# Recognition of a response regulator domain by a helical minibinder

The surface covered by this binder belongs to a response regulatory domain-containing protein from Cyanobacteriota. It comprises a helix bearing nonpolar and basic side chains, a cluster of aspartates beside a lysine, and loops that expose aliphatic residues and two prolines. The binder, an 89-residue miniprotein, lays its second and third helices across this surface.

Target sequence: MALVLIIDDAAFSRRMIRKFLQVDGYEILEASNGREGLEMVHKHQPNCVLADILMPEMNGFEFLQALQDEQLKIPTIIISADIQDGSRNQSYQLGAVNFINKPPKESELRAAVQQVLNTKE

Starting binder sequence: SEERKKREVEEFLLRFIEEMGREYGLPREAVEGMKREIRKNARILTADDLGEFALKLIDFYFAGLGDPSMEEPHRKVYEKLKRELKRFQ

All structures and outcomes here are computed predictions, and none has been tested by experiment. Each candidate carries changes to the binder and is compared with the parent sequence, the best design up to that point.

## The nonpolar face and the aspartate cluster

The first candidate combines I44V, K56R and F60Y. Binder Ile44 rests on target Leu54 and Asp82, binder Lys56 on target Pro103, and binder Phe60 spans the target's helix and prolines. The predicted effect is negative. Val44 no longer reaches target Asp82, and binder Leu57 and Ala63 lose contact with the target helix. Arg56 and Tyr60 both gain hydrogen bonds, which apparently do not repay the lost packing.

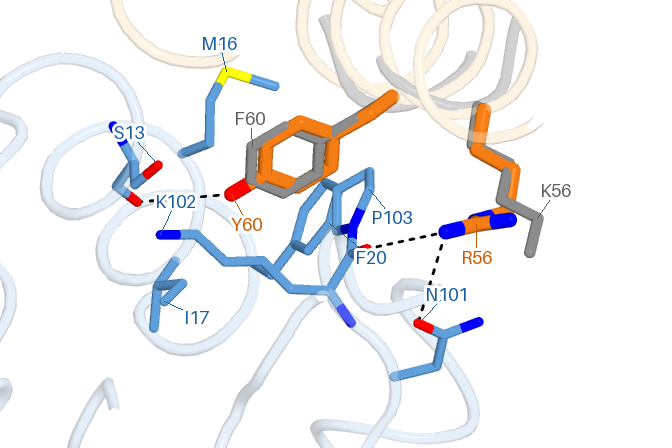
F60Y and K56R near target Ser13, Met16, Asn101 and Lys102, with old side chains gray, new ones orange and target residues blue. Dashes in these pictures mark polar contacts in a single prediction; only those that persist from model to model count as bonds in the text.

K40N, L45Y and D49Y come next. Binder Lys40 forms salt bridges with target Asp8, Asp9 and Asp52, while Leu45 grazes target Ala81 and Asp49 lies against target Ile83. The modelled interface deteriorates sharply, leaving no reliable placement for the binder. Withdrawing a positive charge from the aspartate cluster is a plausible cause, though the other changes may contribute.

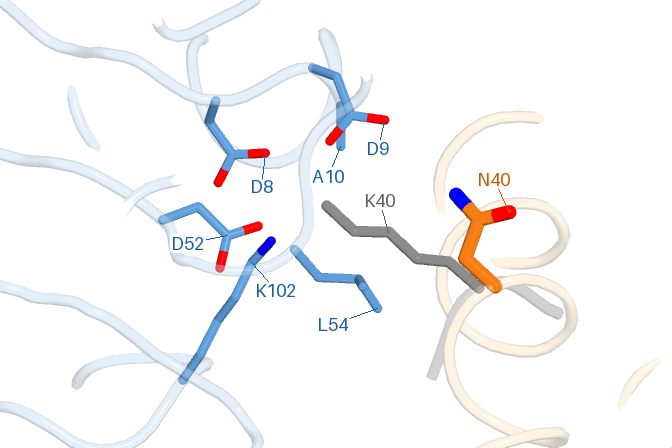
K40N, overlaid on the parent's pose, beside target Asp8, Asp9 and Asp52.

Another candidate joins E29N, L45Y and F53A. Binder Glu29 and Leu45 only brush the target, whereas Phe53 sits against target Ala81, Lys102 and Pro103. Here the predicted effect is strongly negative. The binder's position becomes uncertain, and removal of the well-packed ring is the likeliest reason.

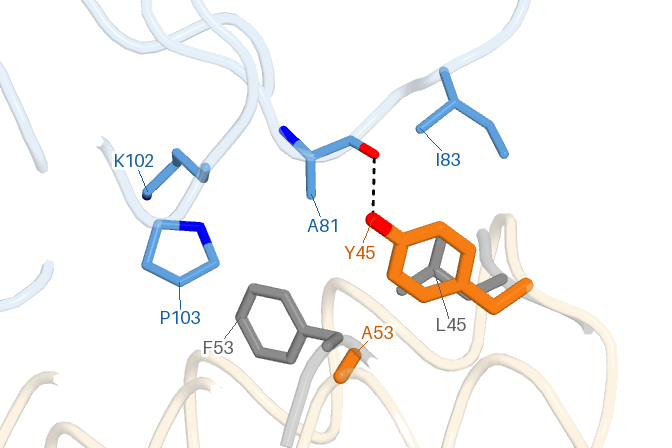
L45Y and F53A near target Ala81, Ile83, Lys102 and Pro103.

F53A alone removes the same ring from between those target loops. The modelled interface deteriorates severely, again without a dependable pose. This change is therefore enough to do the damage, probably because a methyl group cannot fill the space of a phenylalanine side chain.

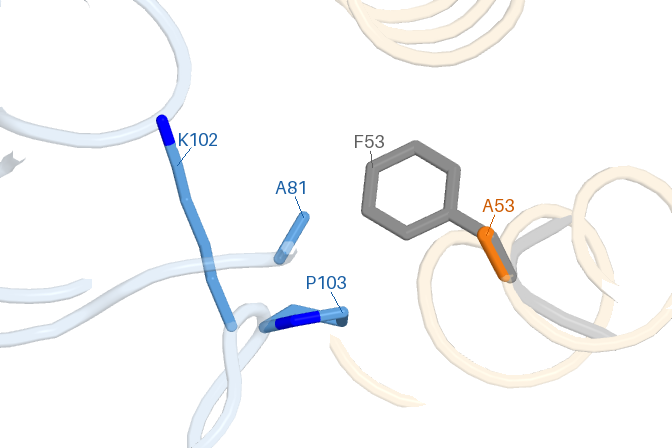
F53A, overlaid on the parent's pose, with target Ala81, Lys102 and Pro103.

## The polar edge and the helix behind it

E37L replaces a binder glutamate that pairs with target Lys102 and hydrogen-bonds to target Ser13, but also lies near the like charge of target Asp8. The predicted effect is neutral, and the parent sequence stays. Leu37 meets target Ala10 and Phe12, while binder Lys40 loses its bridge to target Asp8. Added nonpolar contact and relief of repulsion may balance the lost polar bonds.

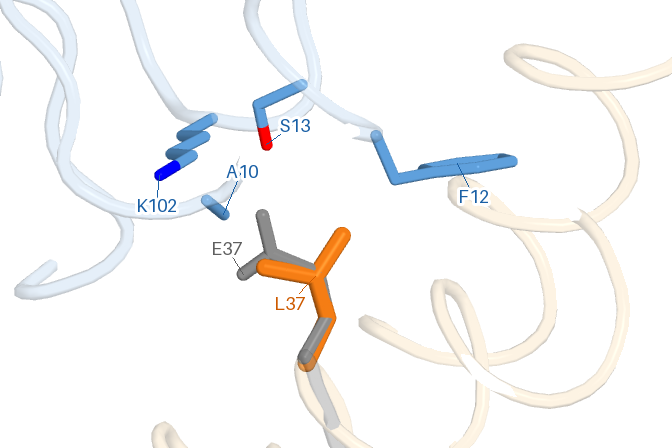
E37L among target Ala10, Phe12, Ser13 and Lys102.

E8A alters the binder's first helix, where Glu8 has no lasting contact with the target. The modelled interface improves, and this candidate becomes the parent sequence. Ala8 also stays clear of the target, so contacts do not explain the gain, although alanine's preference for helices might help the fold.

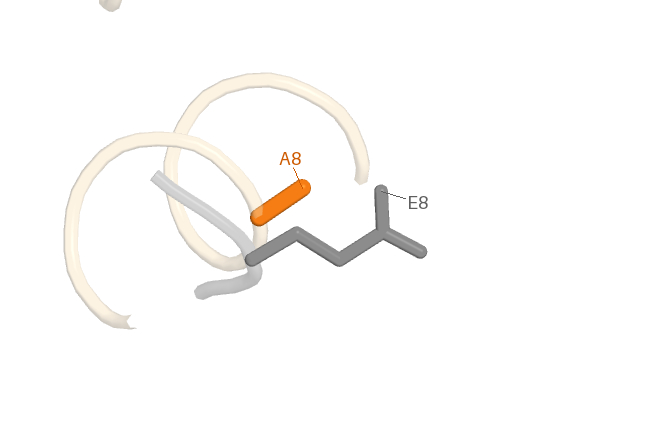
E8A, with no target residue near enough to be shown.

## The binder's loop and third helix

L45S and A63I change the binder's loop leucine, which skims target Ala81, and an alanine resting on target Phe20. The predicted effect is negative by a wide margin. Ile63 keeps the Phe20 contact, but Ser45 has no steady partner, and binder Glu37 now lies near target Asp9 and Asp52. The pair may shift the binder enough to crowd like charges together.

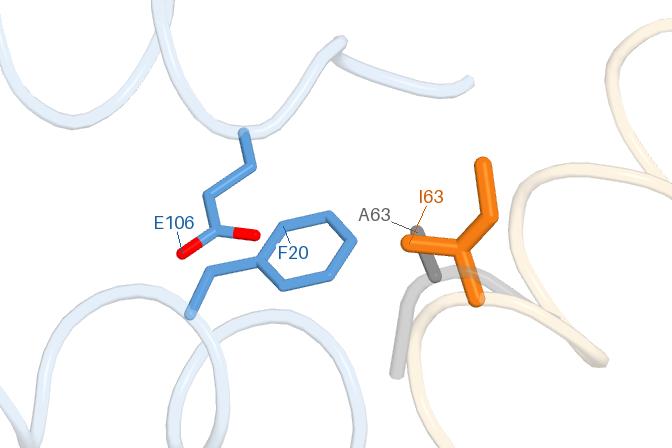
A63I beside target Phe20 and Glu106.

R43F, L45W and G64Y put aromatic rings at three marginal contacts: binder Arg43 with target Leu54, Leu45 with target Ala81, and Gly64 with the target helix. The modelled interface deteriorates greatly. All three rings find target surface, Tyr64 covering target Arg15, Met16 and Lys19, yet binder Glu37, Phe53 and Phe60 each give up some packing. The added bulk seems to displace existing interactions.

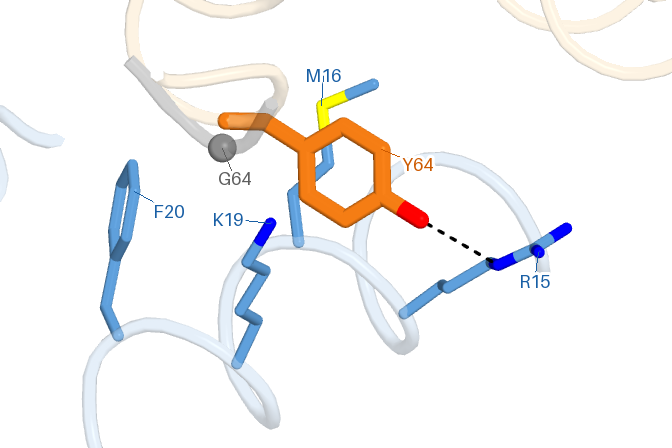
G64Y near target Arg15, Met16, Lys19 and Phe20.

I44Q, L57A and F60L are made together. Binder Ile44 contacts target Leu54 and Asp82, Leu57 links target Phe12 and Pro103, and Phe60 lies between the target's helix and prolines. A large negative effect is predicted, with no trustworthy arrangement of the two chains. The combined loss of hydrophobic surface is the probable cause, though no single change can be blamed.

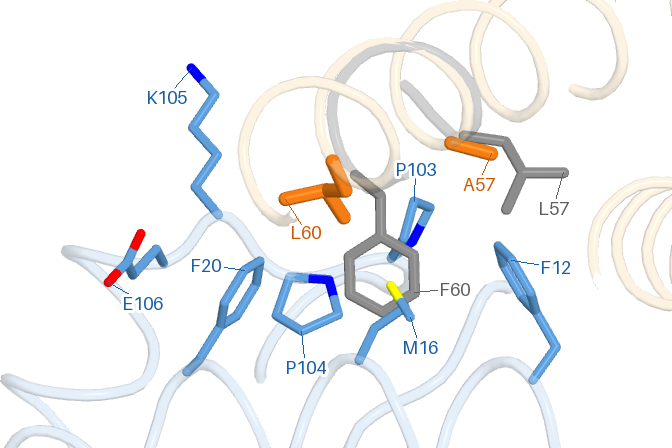
F60L and L57A, overlaid on the parent's pose, near target Phe12, Met16, Phe20 and Pro103.

## Along the target helix

E29D and G64A affect binder Glu29, which has no steady partner in this parent, and Gly64, which scarcely reaches target Met16, Lys19 and Phe20. The predicted effect is positive, and both changes are carried forward. Asp29 forms a salt bridge with target Arg15, and Ala64 settles against the three residues that glycine only grazed. Its methyl group may fill a shallow gap and steady the helix, but either change could account for the gain.

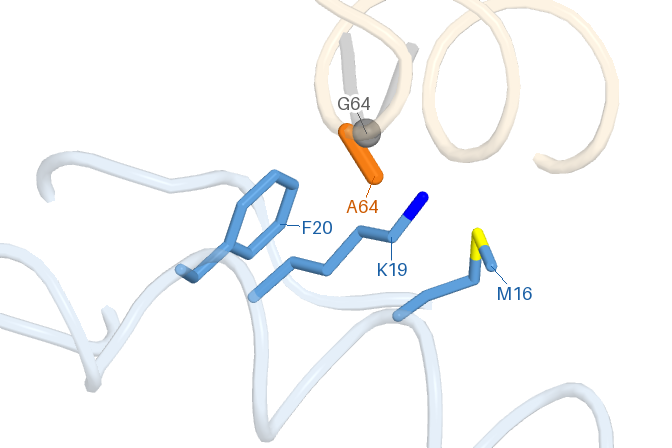
G64A facing target Met16, Lys19 and Phe20.

L45I and L57I exchange two binder leucines for their isomer, one at the fringe of target Ala81 and the other seated on target Phe12 and Pro103. The modelled interface deteriorates steeply, and the binder cannot be placed with confidence. Isoleucine branches closer to the backbone, so shape may matter at one or both sites even when hydrophobicity is preserved.

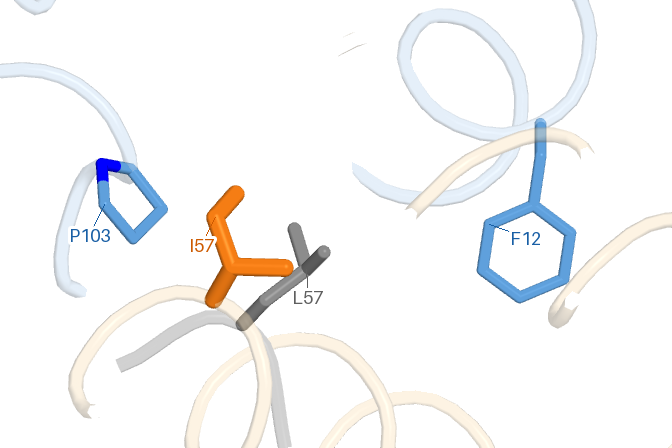
L57I beside target Phe12 and Pro103.

L45F and A63Y enlarge binder Leu45, lightly touching target Ala81, and binder Ala63, lying on target Phe20. For this pair the predicted effect is negative. Each ring packs against the same partner, but binder Phe53, Leu57 and Phe60 lose target Lys102, Phe12 and Ile17, respectively. Bulk at the rim again appears to loosen the centre.

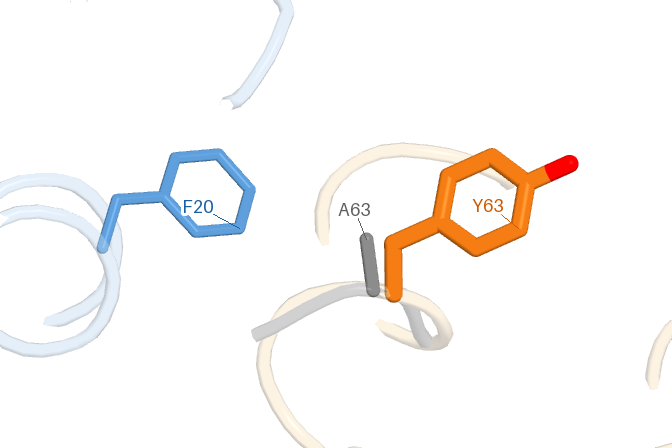
A63Y next to target Phe20.

## The scaffold and the two contact helices

Y24H, L65V and Y78K fall in the binder's first, third and fourth helices, at residues without persistent target contacts. The modelled interface improves, and all three enter the parent sequence. The new side chains do not engage the target steadily either, so the contacts offer no explanation.

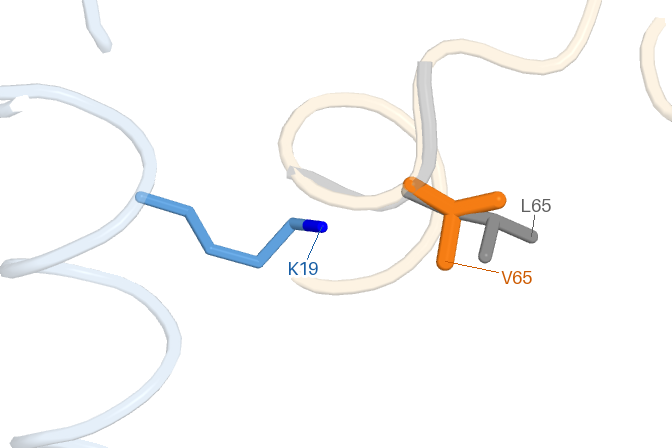
L65V in the vicinity of target Lys19.

E37D, I44Q and F53G alter three binder contacts: Glu37 with target Ser13 and Lys102, Ile44 with target Leu54 and Asp82, and Phe53 with the target loops. The predicted effect is heavily negative, and no well-defined complex emerges. Given the result of F53A, losing the ring is probably sufficient, and glycine may also weaken the helix.

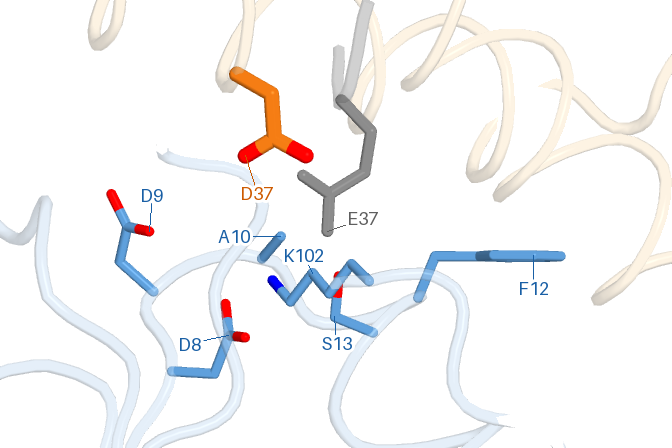
E37D near target Asp8, Ser13 and Lys102.

A64G and V65S remove the binder methyl group lying on target Met16, Lys19 and Phe20 and replace the adjacent valine, which has no regular target partner. The modelled interface deteriorates markedly. Gly64 makes only glancing contact, and Ser65 makes none that lasts. This supports a role for the methyl group, although two residues with weak helix preference could also fray the helix.

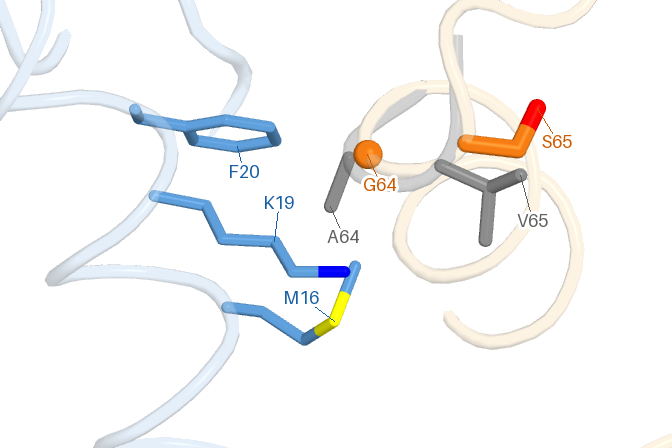
A64G and V65S beside target Met16, Lys19 and Phe20.

D29P and A64E replace the binder aspartate paired with target Arg15 and the alanine resting on the target helix. Their predicted effect is strongly negative. Pro29 loses the salt bridge, while Glu64 gains one with target Lys19 but leaves target Phe20. Binder Leu57 and Phe60 also shed contacts. A new charge pair apparently cannot offset these losses, and proline may distort the binder's second helix.

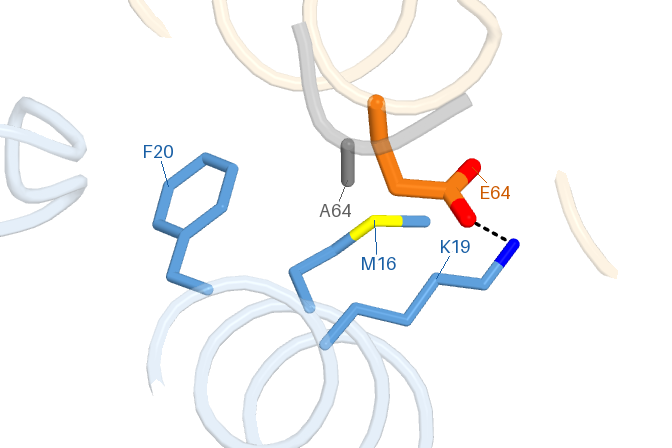
A64E with target Met16, Lys19 and Phe20.

G33W and E37S change binder Gly33, just within reach of target Phe12, and binder Glu37, bonded to target Ser13 and Lys102. The modelled interface deteriorates substantially. Trp33 covers target Phe12 and Met16 and takes over the hydrogen bond to Ser13, while Ser37 has no steady partner. Binder Met34 and Leu57 both lose target Phe12. Since E37L gives up the glutamate's bonds without penalty, the likelier causes are crowding by tryptophan or lost packing at position 37.

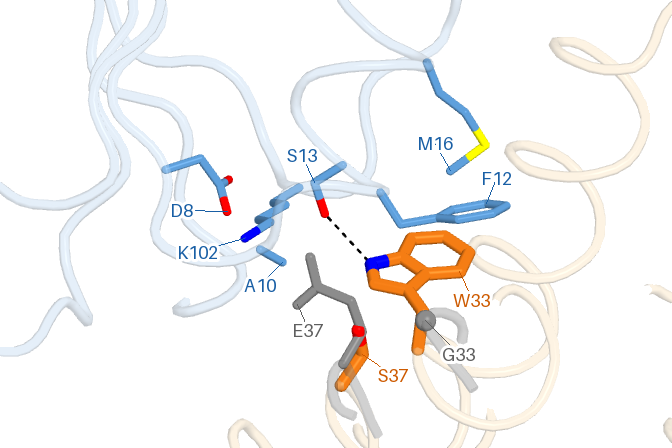
E37S and G33W near target Phe12, Ser13, Met16 and Lys102.

## The interface as a whole

The best design carries E8A, Y24H, E29D, G64A, L65V and Y78K. Its modelled interface improves greatly on that of the starting binder and is predicted with confidence.

Final binder sequence: SEERKKRAVEEFLLRFIEEMGREHGLPRDAVEGMKREIRKNARILTADDLGEFALKLIDFYFAAVGDPSMEEPHRKVKEKLKRELKRFQ

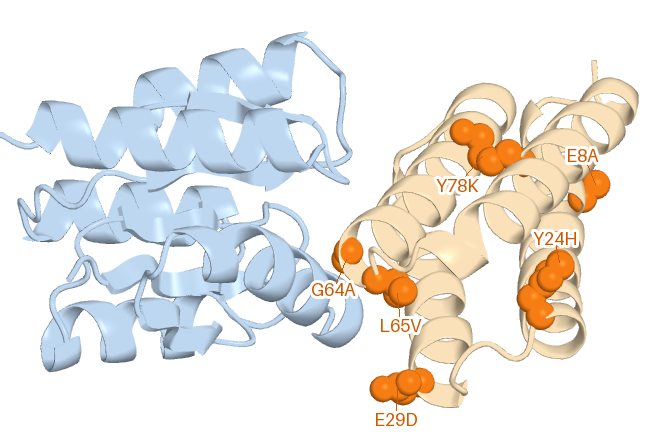
The final complex, with the target pale blue, the binder pale orange and side chains that differ from the start as orange spheres.

The predictions favor a hydrophobic ridge on the binder's third helix, with Phe53, Leu57 and Phe60 covering the target from Ala81 and Pro103 across to Phe12 and Phe20. The evidence for a large side chain is firmest at position 53, where its removal is tested alone. On the second helix, they favor a positive charge at position 40 facing the target's aspartates, and retaining Ile44 against target Leu54. Binder position 37 accepts either glutamate or leucine.

At the rim, the favored binder has Asp29 opposite target Arg15, alanines at 63 and 64 against the target helix, and leucine at 45, though these preferences all rest on combined changes. Changes away from the contact surface can also help. The predictions disfavor trimming the central hydrophobic residues, and adding bulky side chains at the edge whose new contacts come at the expense of central packing.